Interviewer: The starting design is a nanobody against a metal-binding protein from Photobacterium, possibly a single domain of it.

Target: MNTFHAHDILNLLIESDTPYTLATLKTEVVDKFGADATFYTCKLKDLSIEQLLQFFVEKNKVTINDDIVTANIANMCHH

Starting nanobody: QVQLQESGGGLVQPGGSLRLSCAASGDISGFQMTGWYRQSPGKQRELVATILGRSLTNHVYSVKGRFTISRENAKNAWYLQMNSLKPEDTGVYYCHAIKNEDNGSWGQGTQVTVSS

Backbone model:
């Protein structure tokens, strides 16, 4: 099972020419990283994509409006 | 600030079912996240289930397959169907929502007690 940095998901959102919905983002994540991919942050590990997106909303890393997912670039990573 | 009110708690035997409801004071169609948390005596409040946007659900492992979160925008409400209840599910259940950004809103809680 492969694990990826949470920033890879933020990069997908930032680099996309078209907006992702929650549904299209989940499909893209499965296509790029695999159905069993997990994600980690500086402090959290073994997150599913759903758990990661929940974390991003709670920390204002993303905003969800009408199921469209937008990254908040100013709040990316702190060390 | 939107007001949230839980209902549907109570006393139930192990293996039983309950359905919790959260009523919001206003339109929920734009909410980023809606969910349910619980707090057992002496412990921190912990996640049970959430819906991101309109339909993307997340359940913690201990309730997956037994609990189902759902949301009805037309009724400004969301629900937690709890089946196959166990004594360890006992606690105060709080509904939670994030509409715009940080902090979110909480209900006052409803007691769920699973005991024979």
């Amino acid at each position: 099972m492969n694990t990826f940095h949470a920033h890879d998901i933020l990069n997908l959102l930032i680099e996309s020419d078209t907006p992702y919905t929650l549904a299209t983002l989940k499909t893209e994540v499965v296509d790029k990283f695999g159905a069993d991919a997990t994600f980690y942050t500086c402090k959290l590990k073994d997150l599913s994509i759903e758990q990661l997106l929940q974390f991003f909303v709670e920390k204002n890393k993303v905003t969800i409006n009408d199921d469209i997912v937008t990254a908040n670039i100013a709040n990316m990573c702190h060390h | 600030q939107v007001q949230l009110q839980e209902s549907g708690g109570g006393l139930v035997q192990p293996g039983g079912s309950l359905r919790l409801s959260c009523a919001a004071s206003g339109d929920i169609s734009g909410f980023q996240m809606t969910g349910w948390y619980r707090q057992s005596p002496g412990k921190q409040r912990e996640l049970v289930a959430t819906i991101l946007g309109r339909s993307l659900t997340n359940h913690v492992y201990s309730v997956k397959g037994r609990f189902t979160i759902s949301r009805e925008n037309a009724k400004n409400a969301w629900y937690l169907q709890m089946n196959s209840l166990k004594p360890e599910d006992t606690g105060v259940y709080y509904c939670h929502a994030i509409k715009n950004e940080d902090n979110g809103s909480w209900g006052q809680g409803t007691q769920v007690t699973v005991s024979s």

How does it sit?

Designer: All structures and binding effects here are computed predictions, not experimental findings. Residues are numbered sequentially along each chain, without an antibody scheme.

The nanobody covers a target helix bearing Glu50, Leu53, Gln54, Val57 and Glu58. In its CDR2 loop, Thr50 and Asn58 hydrogen-bond to target Gln54, Leu52 and Leu56 lie against the helix, and the Arg54 backbone bonds to target Asp67. In CDR1, Gln32 bonds to the backbone of target Ile64, on a strand. Binder Met33 and Ile98 also rest on the helix, while framework Tyr37 bonds to target Glu58.

Interviewer: Compared with this parent sequence, does L52I improve binding?

Designer: Yes, predicted binding improves. Leucine touches target Leu53, Gln54 and Ile64; isoleucine keeps the first two and trades Ile64 for Leu22 and Glu50. Binder Met33 also gains target Val57. Branching closer to the backbone may suit the space beside the helix. L52I joins the parent sequence.

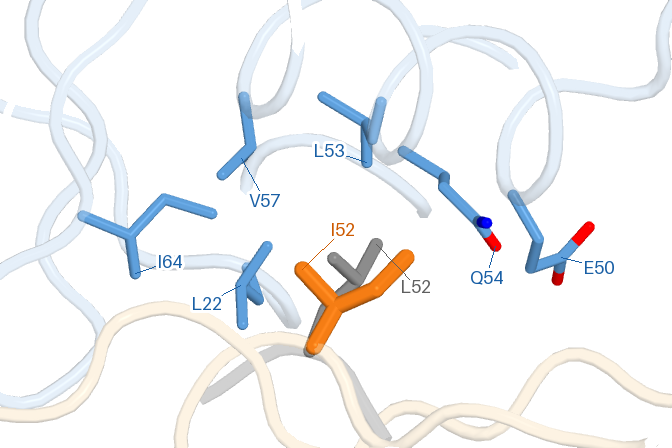
L52I near target Leu22, Glu50, Leu53, Gln54 and Ile64, with the old side chain gray, the new one orange and target residues blue. Only one of the repeated predictions is pictured each time, with dashes for its possible hydrogen bonds; some don't hold up in repeat predictions, and the text doesn't count them.

Interviewer: Does E101D impair binding?

Designer: No, modelled binding is left intact. In CDR3, glutamate touches and hydrogen-bonds to target Asn60, on a loop. The shorter aspartate keeps the touch without the bond, suggesting that the bond adds little. The parent sequence keeps Glu101.

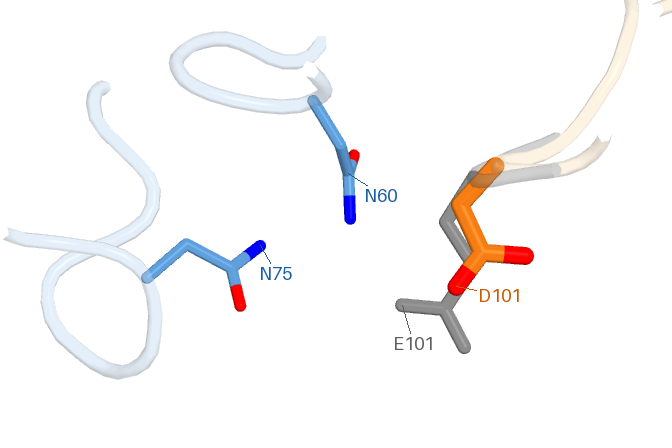
E101D with target Asn60 and Asn75.

Interviewer: Is L56M deleterious to binding?

Designer: No, it is predicted to be advantageous. Leucine meets target Leu22 and Glu50, and methionine adds Lys26 and Leu53. Its longer, flexible chain probably settles further across these helical residues, where even lysine and glutamate offer nonpolar stems. The change is carried forward.

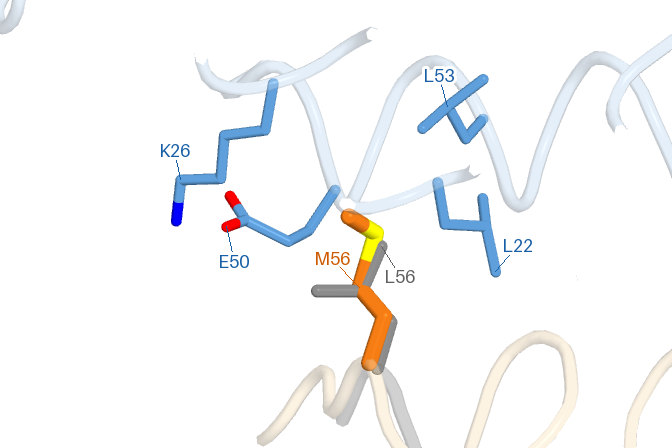
L56M with target Leu22, Lys26, Glu50 and Leu53.

Interviewer: I52F: keep or toss?

Designer: Toss; predicted binding worsens greatly. Phenylalanine retains isoleucine's partners and adds target Ile64, but binder Met56 loses target Lys26, and binder Asn58 loses its hydrogen bond to target Gln54. The ring may be too bulky, making its contacts at its neighbours' expense.

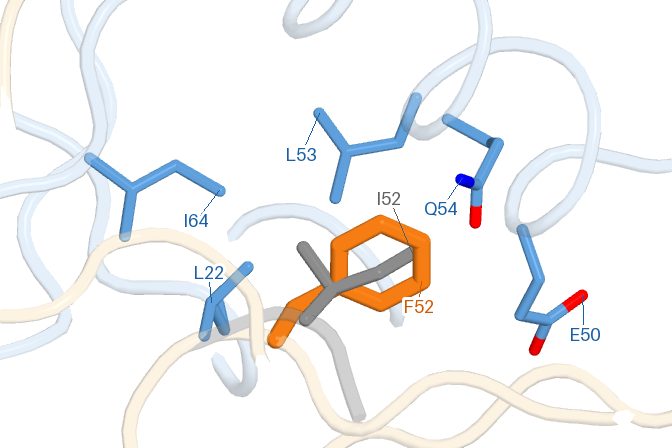
I52F with target Leu22, Glu50, Leu53, Gln54 and Ile64.

Interviewer: Does G53D+T57I+E101Y leave binding unchanged?

Designer: No, expected binding falls sharply. In the parent sequence, CDR2's Gly53 grazes target Leu22, Ile64 and Asp67, binder Thr57 brushes target Glu50, and binder Glu101 rests on target Asn60. The new design cannot be placed reliably, so its contacts are unknown. Replacing glycine with an acid near target Asp67 could cause crowding and repulsion, but no single change can be blamed.

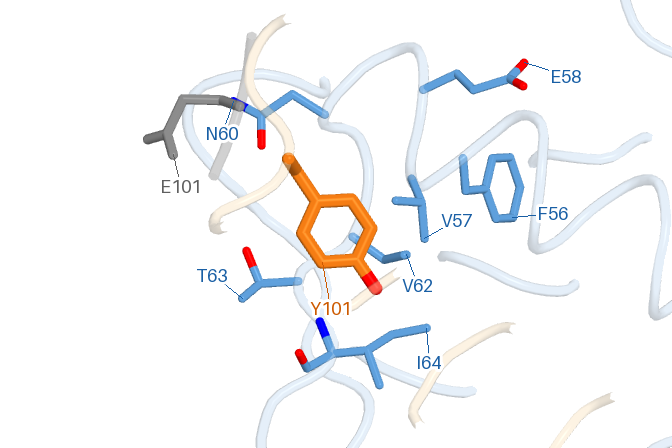
E101Y, laid onto the earlier design's pose, with target Val57, Glu58, Asn60 and Val62.

Interviewer: Does M33L improve on the parent sequence?

Designer: No, computed binding is on a par. At this CDR1 position, leucine keeps methionine's contacts with target Gln54 and Val57 but misses Glu58, and binder Ile98 loses target Val57. Either hydrophobic side chain seems adequate. The parent sequence stays as it is.

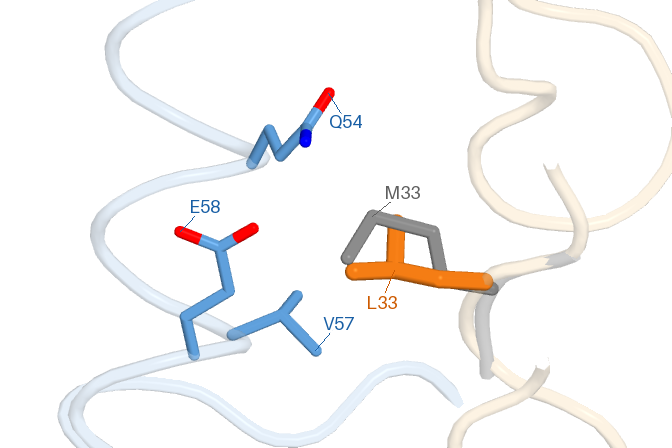
M33L with target Gln54, Val57 and Glu58.

Interviewer: Does N103D impair binding?

Designer: No, binding is predicted to stay intact. Neither residue at this CDR3 position makes lasting contact with the target, which probably explains why the added charge matters little. The change is not adopted.

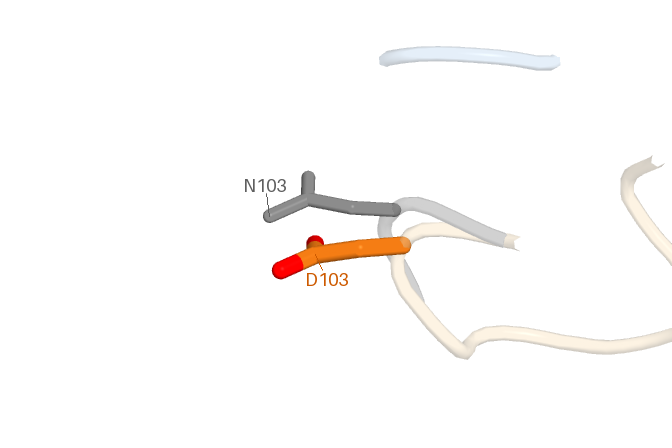
N103D, with no target residue close enough to be drawn.

Interviewer: Is S55G+T57D+I98D deleterious?

Designer: Yes, severely so in the prediction. Beforehand, binder Ser55 in CDR2 has no stable partner, Thr57 skims target Glu50, and Ile98 in CDR3 lies against target Val57 and Glu58. Afterwards, no trustworthy arrangement emerges. Each new aspartate would sit near a target glutamate, so repulsion is plausible, as is lost packing, but the effects cannot be separated.

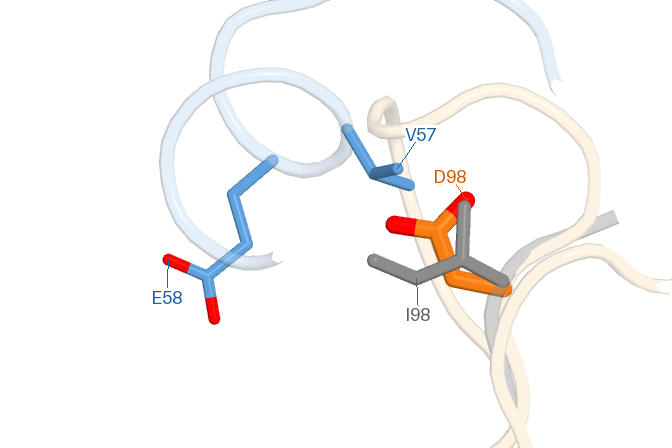
I98D, laid onto the earlier design's pose, with target Val57 and Glu58.

Interviewer: S55T+T57G+I98T: keep or toss?

Designer: Toss; modelled binding is far worse. The same positions change without added charge, and the placement is again too uncertain to read contacts from. Threonine may cover target Val57 less well than isoleucine does, and glycine may loosen CDR2, though neither effect is isolated.

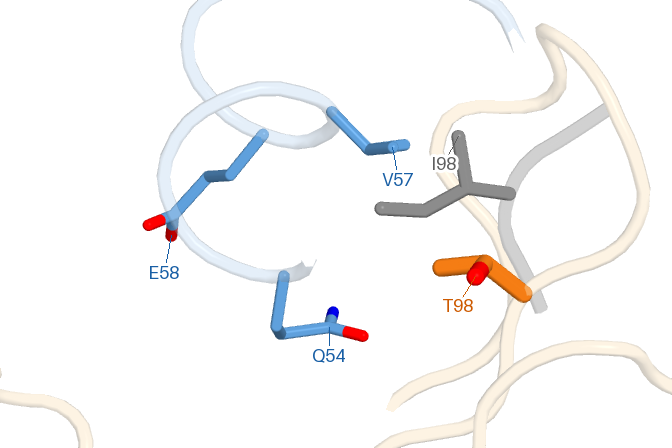
I98T with target Gln54, Val57 and Glu58.

Interviewer: Does I98S alone leave binding unchanged?

Designer: No, predicted binding goes down. Serine gives up isoleucine's hold on target Val57 and Glu58. Binder Gln32 also slips off target Thr63, and binder Met33 off target Glu58. A small polar residue seems to leave this end of the interface poorly supported, so the change is dropped.

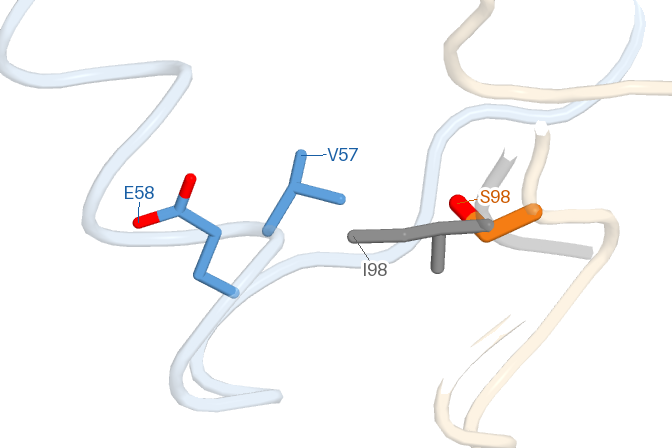
I98S with target Val57 and Glu58.

Interviewer: Does T50I improve binding over the parent sequence?

Designer: No, computed binding declines. Isoleucine still touches target Gln54 but lacks the hydroxyl that bonds to it. Binder Met56 loses target Lys26 and binder Asn58 loses target Gln51, although binder Glu101 gains a bond to target Asn60. The Gln54 amide probably needs a polar partner here, and Thr50 stays.

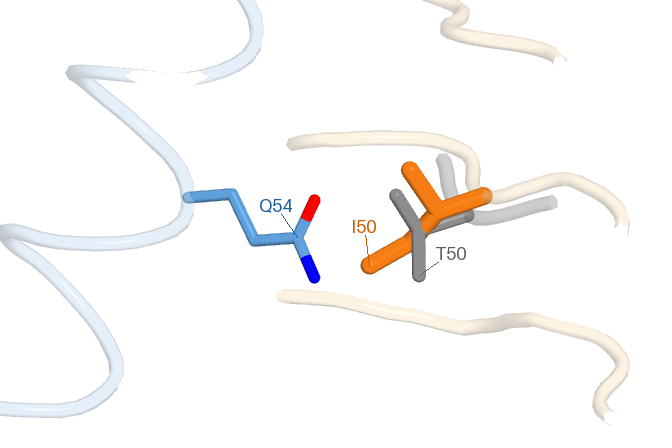
T50I with target Gln54.

Interviewer: Does S55K+M56W+T57R impair binding?

Designer: Yes, binding is predicted to be badly impaired. In the parent sequence, Met56 spans target Leu22, Lys26, Glu50 and Leu53, while its two neighbours hardly engage. This design has no dependable docking geometry. Tryptophan might overfill methionine's space, or the positive charges might repel target Lys26, but the cause is unresolved.

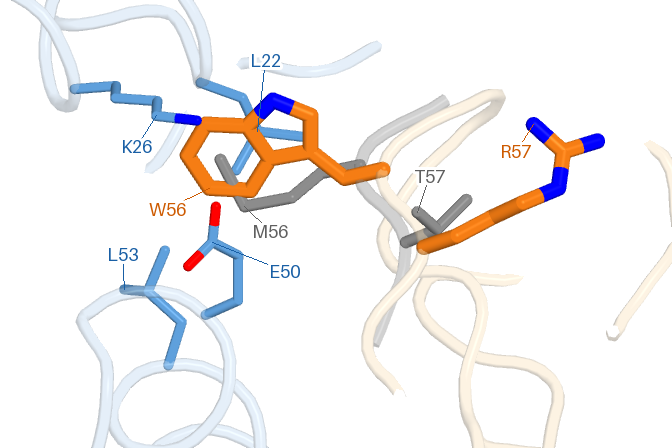
M56W+T57R with target Leu22, Lys26, Glu50 and Leu53.

Interviewer: Is M33L+T34L+I98R deleterious?

Designer: No, it is modelled as advantageous. Like isoleucine, arginine lies against target Val57 and Glu58, but it also hydrogen-bonds to their backbones and to target Asn60. Exposed carbonyls at a helix end generally suit such a positive donor. Binder Leu33 touches target Gln54 and Val57 without methionine's reach to Glu58, and CDR1 position 34 makes no persistent contact before or after. Binder Arg54 loses a salt bridge to target Asp66.

M33L alone is predicted to be neutral, but the other changes are not isolated here, so the credit belongs to the set. All three enter the parent sequence.

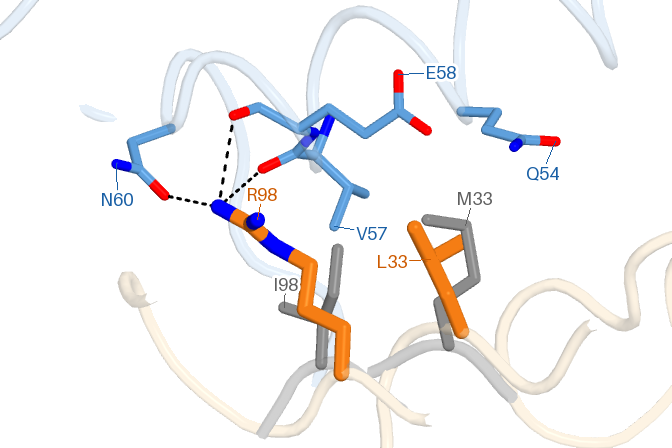
M33L+I98R with target Gln54, Val57, Glu58 and Asn60.

Interviewer: I52L, back to the starting residue: keep or toss?

Designer: Toss; expected binding worsens greatly. Leucine keeps target Gln54 but leaves Leu22 and Glu50 for Leu53, Val57 and Ile64. Framework Leu47 gains target Gln54, yet binder Asn58 loses target Glu50, and binder Arg98 loses both its packing and its backbone bond with target Val57. The shape at position 52 appears to influence how the whole nanobody sits.

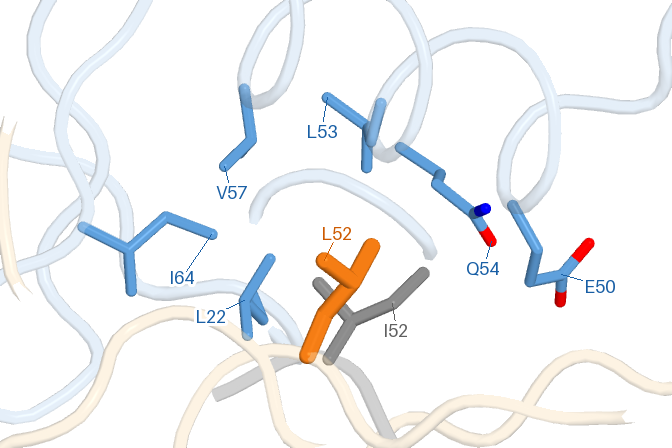
I52L with target Leu22, Glu50, Leu53, Gln54, Val57 and Ile64.

Interviewer: Does R98L leave binding unchanged?

Designer: Yes, it is essentially unchanged in the prediction. Leucine gives up all of arginine's hydrogen bonds and only grazes target Val57, while binder Leu33 gains target Glu58. The contacts do not readily explain the tie, which cautions against crediting those bonds for the earlier gain. The parent sequence keeps Arg98.

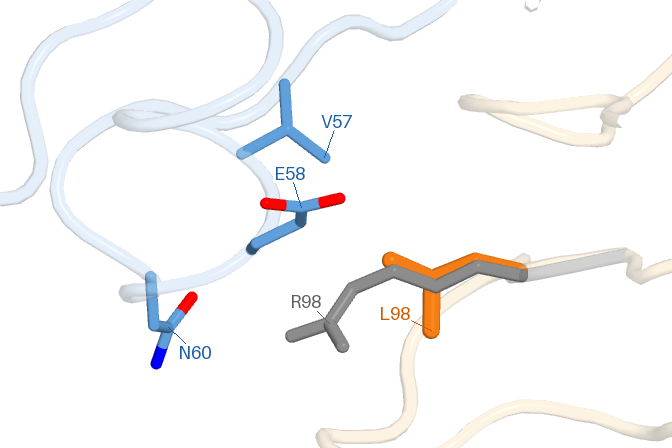
R98L with target Val57, Glu58 and Asn60.

Interviewer: Does Q32G+R98P+E101R improve on the parent sequence?

Designer: No, predicted binding declines steeply. Binder Gln32 lies against target Val57, Thr63 and Ile64 and bonds to the Ile64 backbone, whereas glycine merely brushes Ile64. Binder Pro98 and Arg101 let go of the region around target Asn60. There are gains elsewhere: binder Leu33 meets target Glu58, binder Ile52 meets target Leu53, and binder Arg54 regains its salt bridge to target Asp66. These apparently cannot offset losses in both CDR1 and CDR3, though each change's share is unknown.

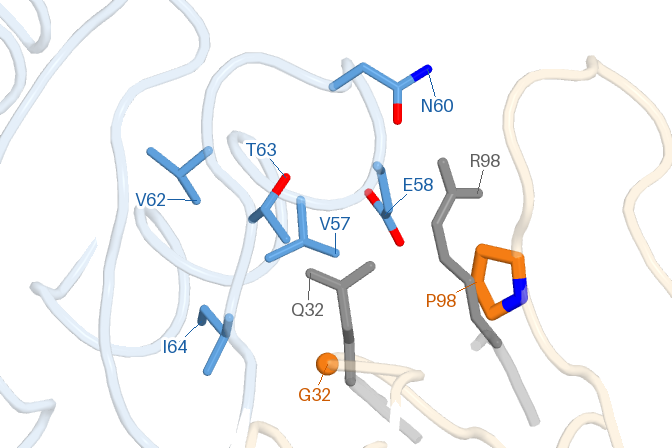
Q32G+R98P with target Val57, Glu58, Asn60, Thr63 and Ile64.

Interviewer: Which design is best overall?

Designer: The one carrying M33L+T34L+L52I+L56M+I98R. It is predicted to bind far better than the start, with a confidently modelled interface.

Final nanobody: QVQLQESGGGLVQPGGSLRLSCAASGDISGFQLLGWYRQSPGKQRELVATIIGRSMTNHVYSVKGRFTISRENAKNAWYLQMNSLKPEDTGVYYCHARKNEDNGSWGQGTQVTVSS

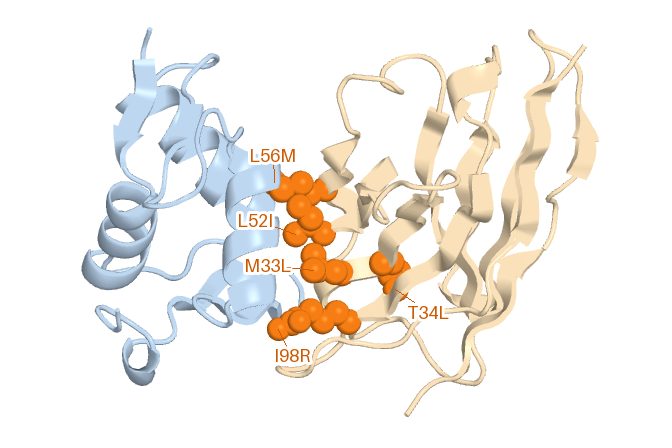
The whole final complex, with the target pale blue, the binder pale orange and side chains that differ from the start as orange spheres.

Interviewer: What does this target want from a binder?

Designer: The predictions favor well-fitted hydrophobic side chains in CDR2 against the patch formed by target Leu22, Glu50 and Leu53: isoleucine at 52 and flexible methionine at 56. Beside them, they favor polar partners for target Gln54, supplied by binder Thr50 and Asn58. Binder Gln32 and the Arg54 backbone add bonds to target Ile64 and Asp67, although no design isolates positions 32, 54 or 58.

Near target Val57, binder position 33 accepts methionine or leucine. Position 98 seems to need a sizeable side chain with a nonpolar stretch, with arginine and leucine faring alike. Positions 101 and 103 tolerate aspartate without benefit.

The predictions argue against leucine or phenylalanine at 52, isoleucine at 50 and serine at 98. More tentatively, they disfavor changing Thr57 together with its CDR2 neighbours, or stripping the CDR1 and CDR3 contacts at once.